Shaping a nanobody against a SufBD protein

The surface this nanobody covers is a short run of helix and loop on a SufBD protein from Bacillota. Aspartates, serines and exposed backbone offer polar partners, while an isoleucine and a tyrosine provide a place for nonpolar side chains to rest.

Target sequence: MDRLSDMLDSDNSYIRTRRLTLLAYNAKWDKDYKIDEVIDKYLKHITDVKLITARQCIKLLPIIAKHKPELKSDILSKLHKADISIYEDSMQSLVYKDIQKSLKVIQKS

Starting nanobody: DVQLQASGGGSVQAGGSLRLSCVASQNIDKFINLGWYRQVPGSQRERVALIQLGTTFYAGSVEGRFTISRDNAKNSIYLQMNNLKPEDSAVYYCRAVSGTGYWGQGTQVTVSS

Predicted structure:
């Protein structure tokens, strides 16, 4: 039904990452609330199985929160509740720093 | 290098309680993750409880019965285990992560029916 939703669920991490990126950069023009419709699927990628996809998702969330203030509370909640212990110990600090940076940007906006 | 010393295990009847302690050799403020894991012989170590950035996570099998906590002044993390069941019997390990992961030596918990 919704090709946007299907691409967020793709088995290919490059497809997932590209779709996350495109949605965020089109947030200010989302007149039809397409991002709002798929936000739950979007936010699942905060802890994507692929580290690179998760980090990109986290880094993009401030753009979405800026242009979609009605989603800010849900974004903040999911960032605070992200279980990053699923990643290797050395990688957890990278994801932690990304989360903290995005939280600070969103909370100040 | 960080040392973690786990203690507080023992034998208890089903329905009983135990409190595990883990003392770190350094200030625990720096760790991203502080947690408790358990292992029965022949199985993989499983996560029981985690503190991450002030948020707690629990395995479904222990939620509502176990409580993880920390005391920064004592460089310690704790696991309060209530309403213990025979299937909770395991060696319990504390873990701390800040770029590198550190494990305690473990403390045995044995719950008899």
């Amino acid at each position: 039904m919704d090709r946007l939703s299907d691409m967020l669920d793709s088995d290919n991490s490059y497809i997932r990452t590209r779709r996350l990126t495109l949605l965020a950069y089109n947030a200010k023009w989302d007149k039809d609330y397409k991002i709002d419709e798929v936000i739950d699927k979007y936010l699942k990628h905060i802890t994507d199985v692929k580290l690179i996809t998760a980090r990109q998702c986290i880094k993009l969330l401030p753009i979405i929160a800026k242009h979609k203030p009605e989603l800010k509370s849900d974004i903040l909640s999911k960032l605070h509740k992200a279980d990053i212990s699923i990643y290797e110990d050395s990688m957890q600090s990278l994801v932690y720093k990304d989360i903290q940076k995005s939280l600070k940007v969103i909370q100040k906006s | 290098d960080v040392q973690l010393q786990a203690s507080g295990g023992g034998s208890v009847q089903a329905g009983g309680s135990l409190r595990l302690s883990c003392v770190a050799s350094q200030n625990i403020d720096k760790f991203i993750n502080l947690g408790w894991y358990r292992q029965v012989p022949g199985s993989q170590r499983e996560r029981v409880a985690l503190i991450q950035l002030g948020t707690t996570f629990y395995a479904g099998s222990v939620e509502g019965r176990f409580t993880i906590s920390r005391d920064n002044a004592k460089n310690s993390i704790y696991l309060q285990m209530n309403n213990l069941k025979p299937e909770d019997s395991a060696v319990y390990y504390c873990r701390a992560v800040s770029g590198t992961g550190y494990w305690g030596q473990g403390t045995q918990v044995t719950v008899s029916s």

Every structure and outcome here is a computer prediction, based on how a model rates the interface, and nothing is measured. Residues are numbered sequentially along each chain, without an antibody numbering scheme. Each design alters the best nanobody so far, called the parent.

The first design makes the change Phe57→Ile in CDR2, where the phenylalanine lies against the target's Lys81 and Asp83. This is predicted to weaken binding, so the starting nanobody remains the parent. The variant cannot be placed reliably, which leaves the cause uncertain, but a flat ring may cover this stretch better than a branched side chain.

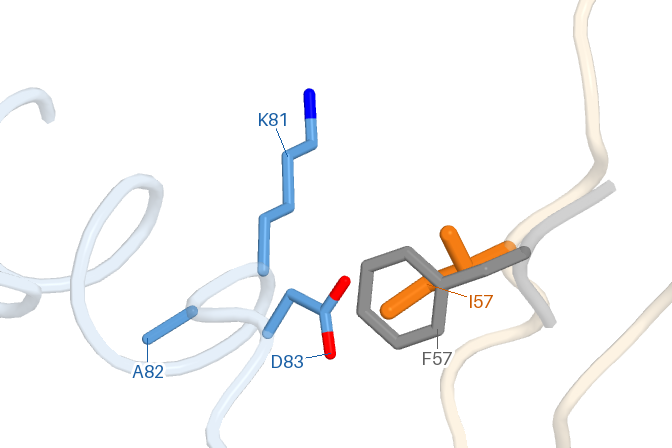
Phe57→Ile beside target Lys81, Ala82 and Asp83, with the old side chain in gray, the new one in orange and target residues in blue. Each close-up shows one of several predicted models, with close polar atoms joined by dashes; the text goes by what most predictions agree on, which may be fewer bonds.

Leu50→Ala shortens a CDR2 residue that only grazes the target's Asp83 and Ser85. Predicted binding strengthens, and this design becomes the parent. Ala50 has no lasting contact of its own, but the binder's Ile32 now meets target Gln92, and its Asn33 gains a hydrogen bond to target Ser85. Removing bulk may let these other residues settle closer.

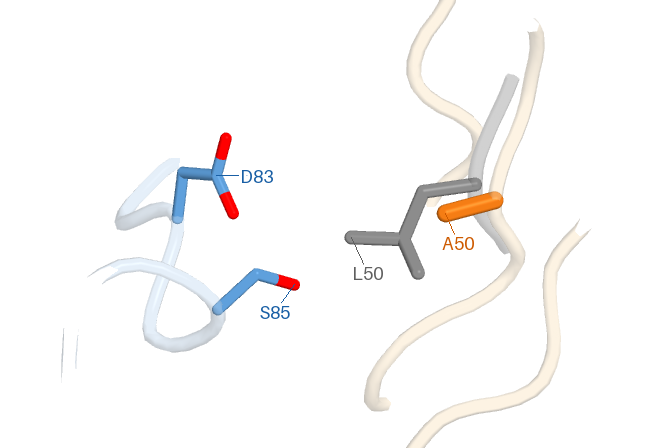
Leu50→Ala near target Asp83 and Ser85.

Asn33→Asp + Leu53→Phe + Gly99→His alters all three CDRs. In the parent, Asn33 hydrogen-bonds to target Ser85 and Gln92, Leu53 rests on target Tyr96, and Gly99 bonds backbone to backbone with target Ser90. The combination is predicted to weaken binding and is dropped. It yields no dependable pose, and the blame cannot be assigned to any single change.

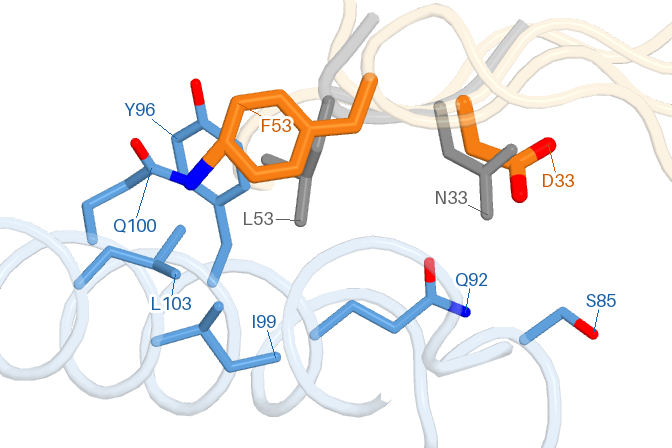
Leu53→Phe and Asn33→Asp, with target residues including Ser85, Gln92 and Tyr96.

Gln52→Leu replaces a CDR2 glutamine that hydrogen-bonds to the backbone of target Ala82 and Ile84 and lies against Asp83 and Ile84. The model predicts weaker binding, so glutamine stays. Leucine still touches target Asp83, Ile84 and Ser85, but its side chain cannot form hydrogen bonds, and the binder's Asn33 also loses its bond to Ser85. This spot seems to need a polar partner.

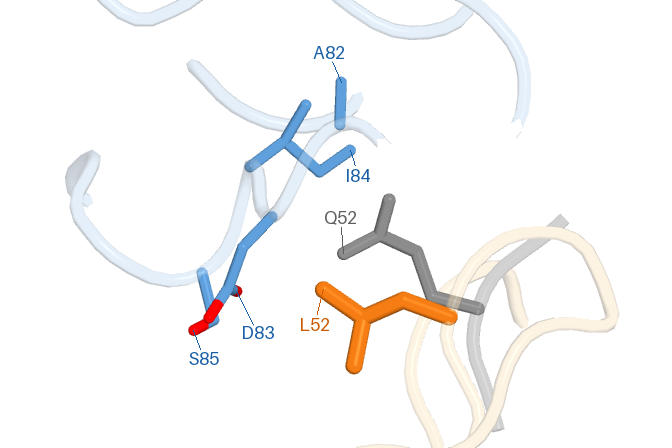
Gln52→Leu alongside target Ala82, Asp83, Ile84 and Ser85.

Next comes Asp29→Ser + Leu53→Phe + Phe57→Ile. Asp29, in CDR1, has no stable contact, Leu53 touches target Tyr96, and Phe57 spans target Lys81, Ala82 and Asp83. Binding is computed to weaken, and the parent stands. Ser29 makes no stable contact either, Phe53 reaches target Ile84 as well as Tyr96, and Ile57 keeps only Asp83. The binder's Gln52 trades its bond to Ala82 for one to Asp83 and stops packing against Ile84. Since Phe57→Ile is unfavorable alone, it is the likeliest cause.

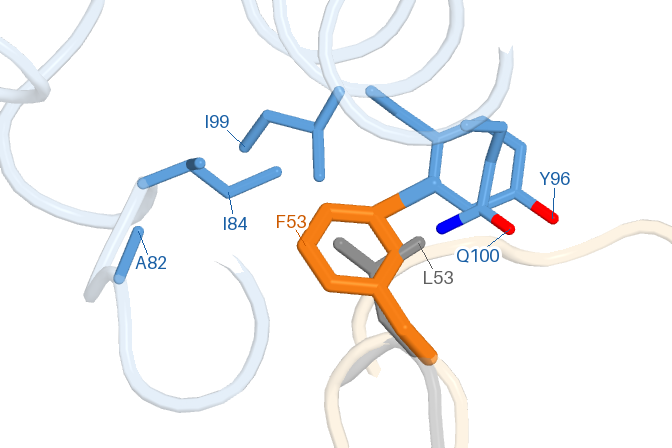
Leu53→Phe among target residues including Ile84, Tyr96 and Ile99.

Leu53→Phe is then made by itself, again replacing the CDR2 leucine that rests on target Tyr96. It is predicted to strengthen binding and joins Ala50 in the parent. The ring contacts both Ile84 and Tyr96 on the target, suggesting that it fills this nonpolar patch more fully. Next door, the binder's Gln52 gains hydrogen bonds to target Asp83 and Ser85, while giving up its bond to Ala82 and its packing against Ile84. The earlier combinations evidently mask a useful change.

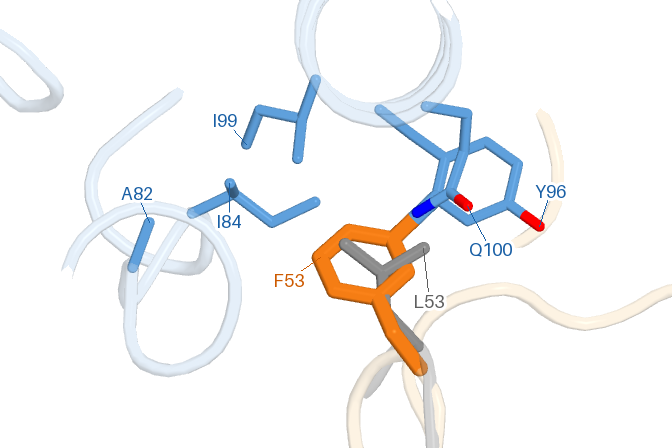
Leu53→Phe with target Ala82, Ile84, Tyr96, Ile99 and Gln100.

In CDR3, Gly101→Tyr adds a ring to a residue whose backbone hydrogen-bonds to target Asp89. Predicted binding weakens sharply, and the change is discarded. No trustworthy pose emerges. Glycine takes little room and allows backbone shapes that other residues resist, and either property could matter here.

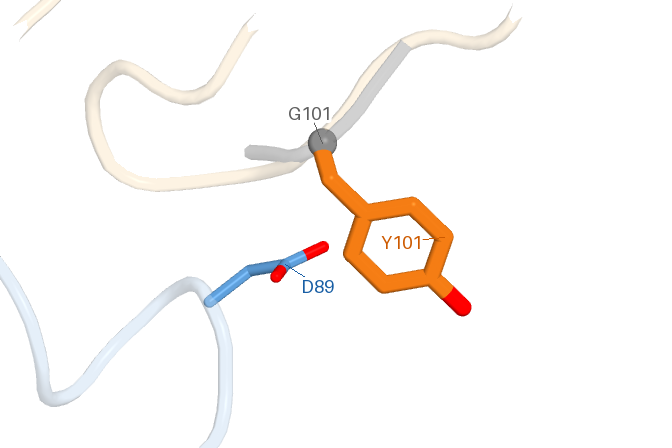
Gly101→Tyr overlaid on the parent's pose, near target Asp89.

Val97→Tyr enlarges another CDR3 residue, one that sits against target Asp89. This is predicted to weaken binding greatly, so valine is kept. The model cannot settle on a placement, but one plausible reading is that a compact side chain fits where a long aromatic one does not.

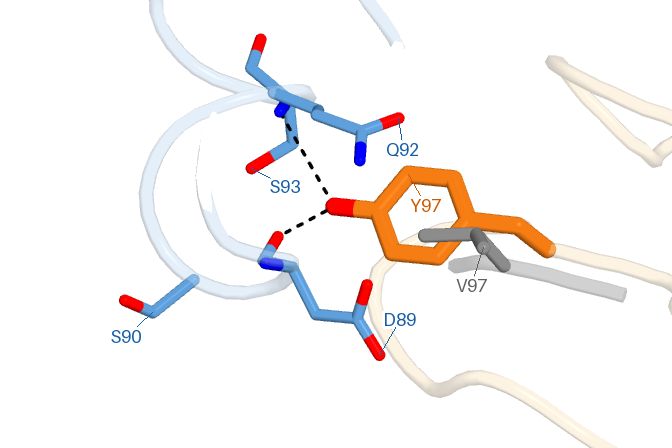
Val97→Tyr beside target Asp89, Ser90, Gln92 and Ser93.

Gly101→His puts a smaller, polar ring in place of the glycine whose backbone bonds to target Asp89. The result is much weaker predicted binding, and the parent is unchanged. As with tyrosine, there is no reliable complex to inspect. Histidine could in principle bond to an aspartate, but that ability apparently does not make up for losing glycine.

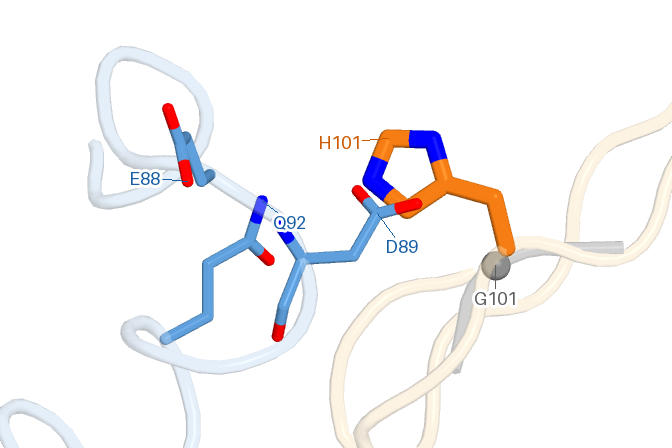
Gly101→His overlaid on the parent's pose, with target Glu88, Asp89 and Gln92.

Gln52→Leu + Phe57→Met + Gly99→Tyr changes CDR2 and CDR3 together. Gln52 bonds to target Asp83, Ser85 and the Ile84 backbone, Phe57 covers target Lys81 through Asp83, and Gly99 pairs with the backbone of target Ser90. Modelled binding is far weaker, and none of the changes is kept. The pose is uncertain. Gln52→Leu is already unfavorable alone, and the other changes may add to its cost.

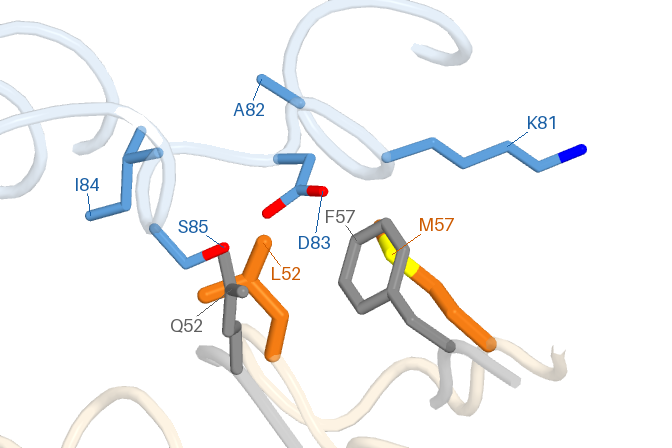
Gln52→Leu and Phe57→Met along target Lys81 through Ser85.

Gly99→Tyr alone isolates the change at the CDR3 glycine that bonds to the backbone of target Ser90. It is predicted to weaken binding and is set aside. Tyrosine lies against target Ser93 and hydrogen-bonds to Lys97, but the backbone bond disappears, and the binder's Gln52 switches from target Asp83 to the Ala82 backbone. The new contacts may come at the price of a poorer overall fit in this parent.

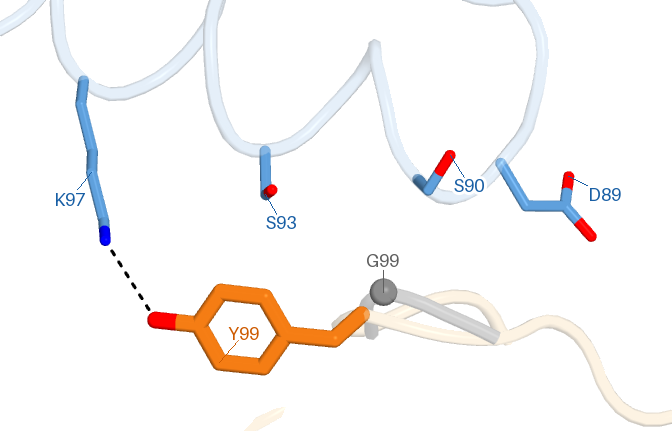
Gly99→Tyr with target Asp89, Ser90, Ser93 and Lys97.

Gly101→Asn returns to the glycine beside target Asp89, this time with a small amide. The prediction is a large loss of binding strength, so glycine remains. Again the nanobody has no clear placement. Asparagine can often stand in for glycine in turns, so this result, together with those for tyrosine and histidine, suggests a very tight limit on space or loop shape.

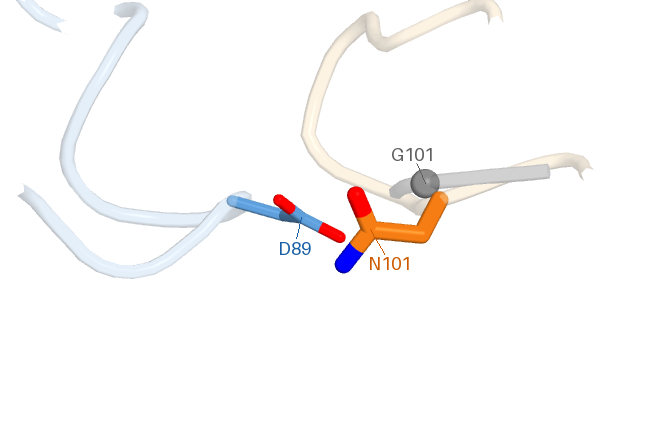
Gly101→Asn overlaid on the parent's pose, next to target Asp89.

Ile32→Val + Asn33→Val + Phe57→Asn alters CDR1 and CDR2. Ile32 contacts target Gln92, Ser93 and Tyr96, Asn33 bonds to target Ser85 and Gln92, and Phe57 lies over target Lys81 through Asp83. Together they are predicted to weaken binding severely, and the design is dropped. No credible pose is available to separate their effects, though the set removes both nonpolar bulk and a hydrogen-bonding group from the interface.

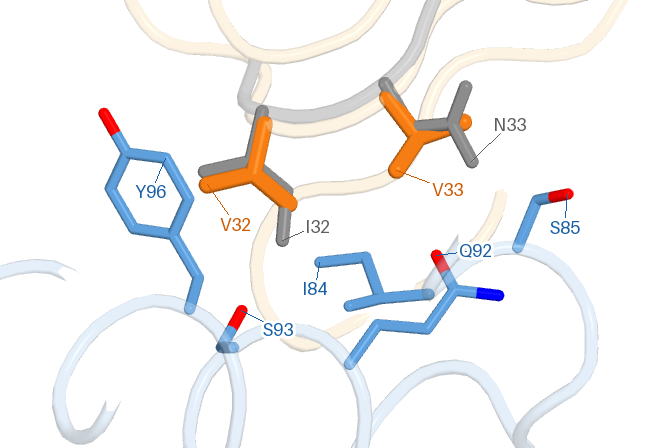
Ile32→Val and Asn33→Val near target Ile84, Ser85, Gln92, Ser93 and Tyr96.

Phe57→Glu exchanges the ring covering target Lys81, Ala82 and Asp83 for an acid. Computed binding falls steeply, and phenylalanine stays. Glutamate might have paired with the lysine, but the model finds no convincing arrangement. Loss of the broad ring would fit the isoleucine result too, and repulsion from target Asp83 may add a further penalty.

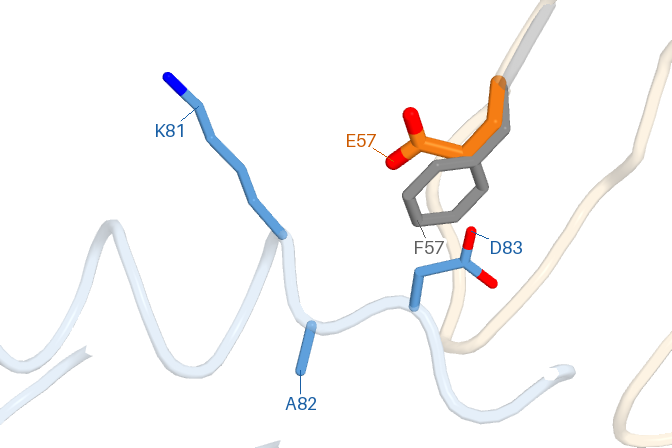
Phe57→Glu overlaid on the parent's pose, with target Lys81, Ala82 and Asp83.

Gly99→Gln places a flexible polar side chain where glycine pairs with the backbone of target Ser90. Weaker binding is predicted, leaving the parent as it is. Glutamine bonds to target Ser93 instead, while the binder's Gln52 loses its bonds to target Asp83 and Ser85 and regains its earlier contacts with Ala82 and Ile84. As with tyrosine, a side chain that engages Ser93 seems to shift the fit elsewhere.

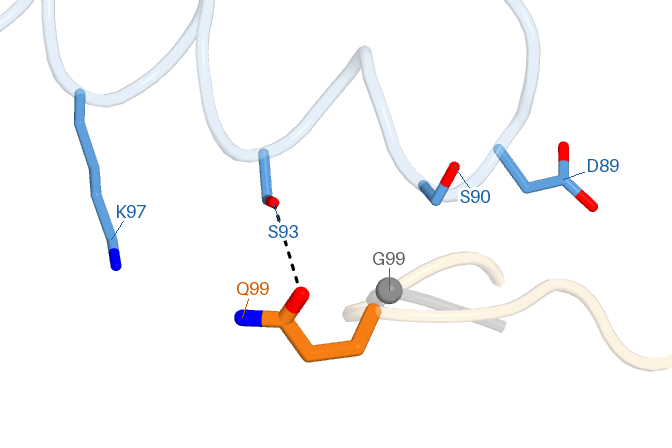
Gly99→Gln beside target Asp89, Ser90, Ser93 and Lys97.

Arg95→His replaces the CDR3 arginine that forms a salt bridge with target Asp89. The change is predicted to strengthen binding and is carried forward. Histidine holds Asp89 through a hydrogen bond, and the binder's Val97 gains contact with target Gln92, although the backbone bonds from its Gly99 and Gly101 are lost. The contacts alone do not explain the gain, but a shorter side chain may let the loop sit more comfortably. The result also suggests that Gly101 matters for something other than its hydrogen bond.

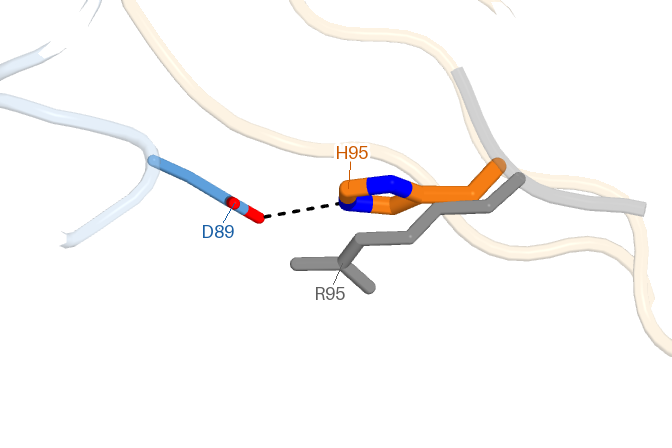
Arg95→His next to target Asp89.

Ile32→Phe + Gly99→Asp + Thr100→Arg combines a CDR1 change with two in CDR3. Ile32 rests on target Gln92, Ser93 and Tyr96, whereas Gly99 now only brushes target Asp89, Ser90 and Ser93, and Thr100 skims Asp89. Predicted binding grows stronger, and all three changes enter the parent. Phe32 keeps the isoleucine's partners and adds target Ile84, which the binder's Phe53 also contacts, while its Gln52 stops packing against target Asp83. The new Asp99 and Arg100 hardly reach the target. Better coverage of the nonpolar patch is a plausible explanation, but no design separates these changes.

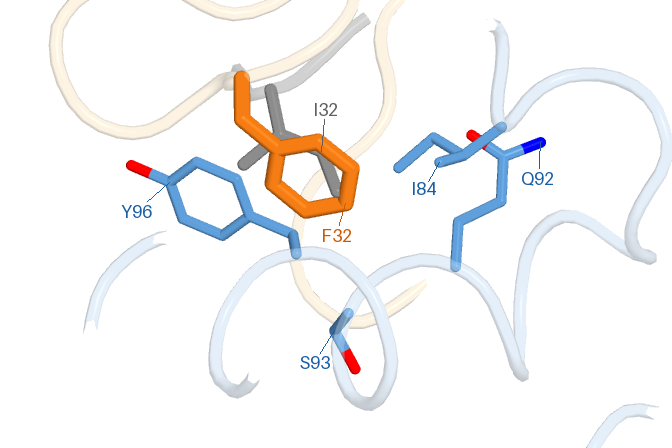
Ile32→Phe with target Ile84, Gln92, Ser93 and Tyr96.

Thr55→Arg lengthens a CDR2 residue that hydrogen-bonds to the backbone of target His80. It is predicted to weaken binding, so threonine is retained. Arginine lies along target His80 and Lys81 without making that bond. The packing probably fails to repay the lost bond, and a positive charge near the lysine may also be unwelcome.

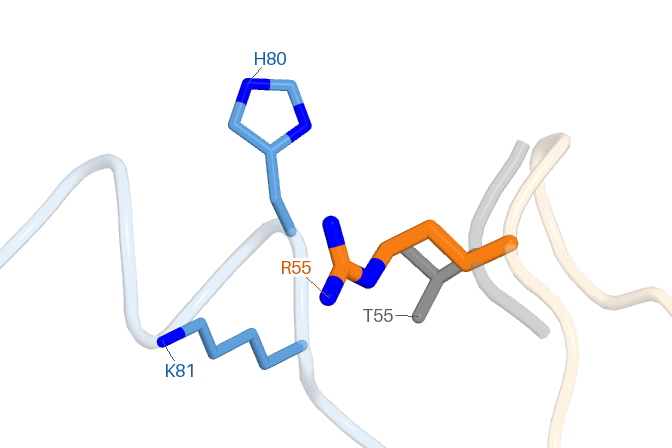
Thr55→Arg beside target His80 and Lys81.

The best design overall carries Ile32→Phe + Leu50→Ala + Leu53→Phe + Arg95→His + Gly99→Asp + Thr100→Arg. It is predicted to bind far more strongly than the starting nanobody, and its interface is modelled with confidence.

Final nanobody: DVQLQASGGGSVQAGGSLRLSCVASQNIDKFFNLGWYRQVPGSQRERVAAIQFGTTFYAGSVEGRFTISRDNAKNSIYLQMNNLKPEDSAVYYCHAVSDRGYWGQGTQVTVSS

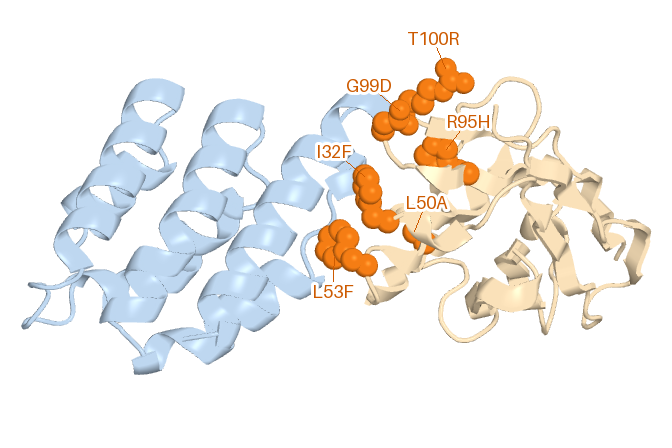
The whole final complex, with the target in pale blue, the binder in pale orange and the side chains that differ from the start as orange spheres.

The predictions favor a binder that covers the target's Ile84 and Tyr96 with aromatic rings. Phenylalanine at binder position 53 helps on its own and reaches target Ile99 in the final complex, while phenylalanine at 32 is supported only as part of a combination. Binder position 57 also favors phenylalanine over isoleucine or glutamate, lying against target Asp83.

Around those rings, the favored design meets polar groups with polar partners. Its Gln52 bonds to target Asp83, Ser85 and the Ile84 backbone, its Asn33 to target Ser85 and Gln92, and its Thr55 to the backbone of target His80. The binder's framework Arg47, never varied, forms a salt bridge with Asp83 and a hydrogen bond to Ser85. At target Asp89, the predictions prefer histidine to arginine at binder position 95, and compact valine to tyrosine at 97.

Elsewhere on the binder, the predictions favor staying small, with alanine at 50 and especially glycine at 101. They argue against leucine at 52, arginine at 55, and tyrosine or glutamine at 99, although aspartate is accepted at 99 in a later parent alongside other changes. On this surface, a new contact is generally a poor predicted trade when it displaces the hydrogen bonds that CDR2 makes to the target.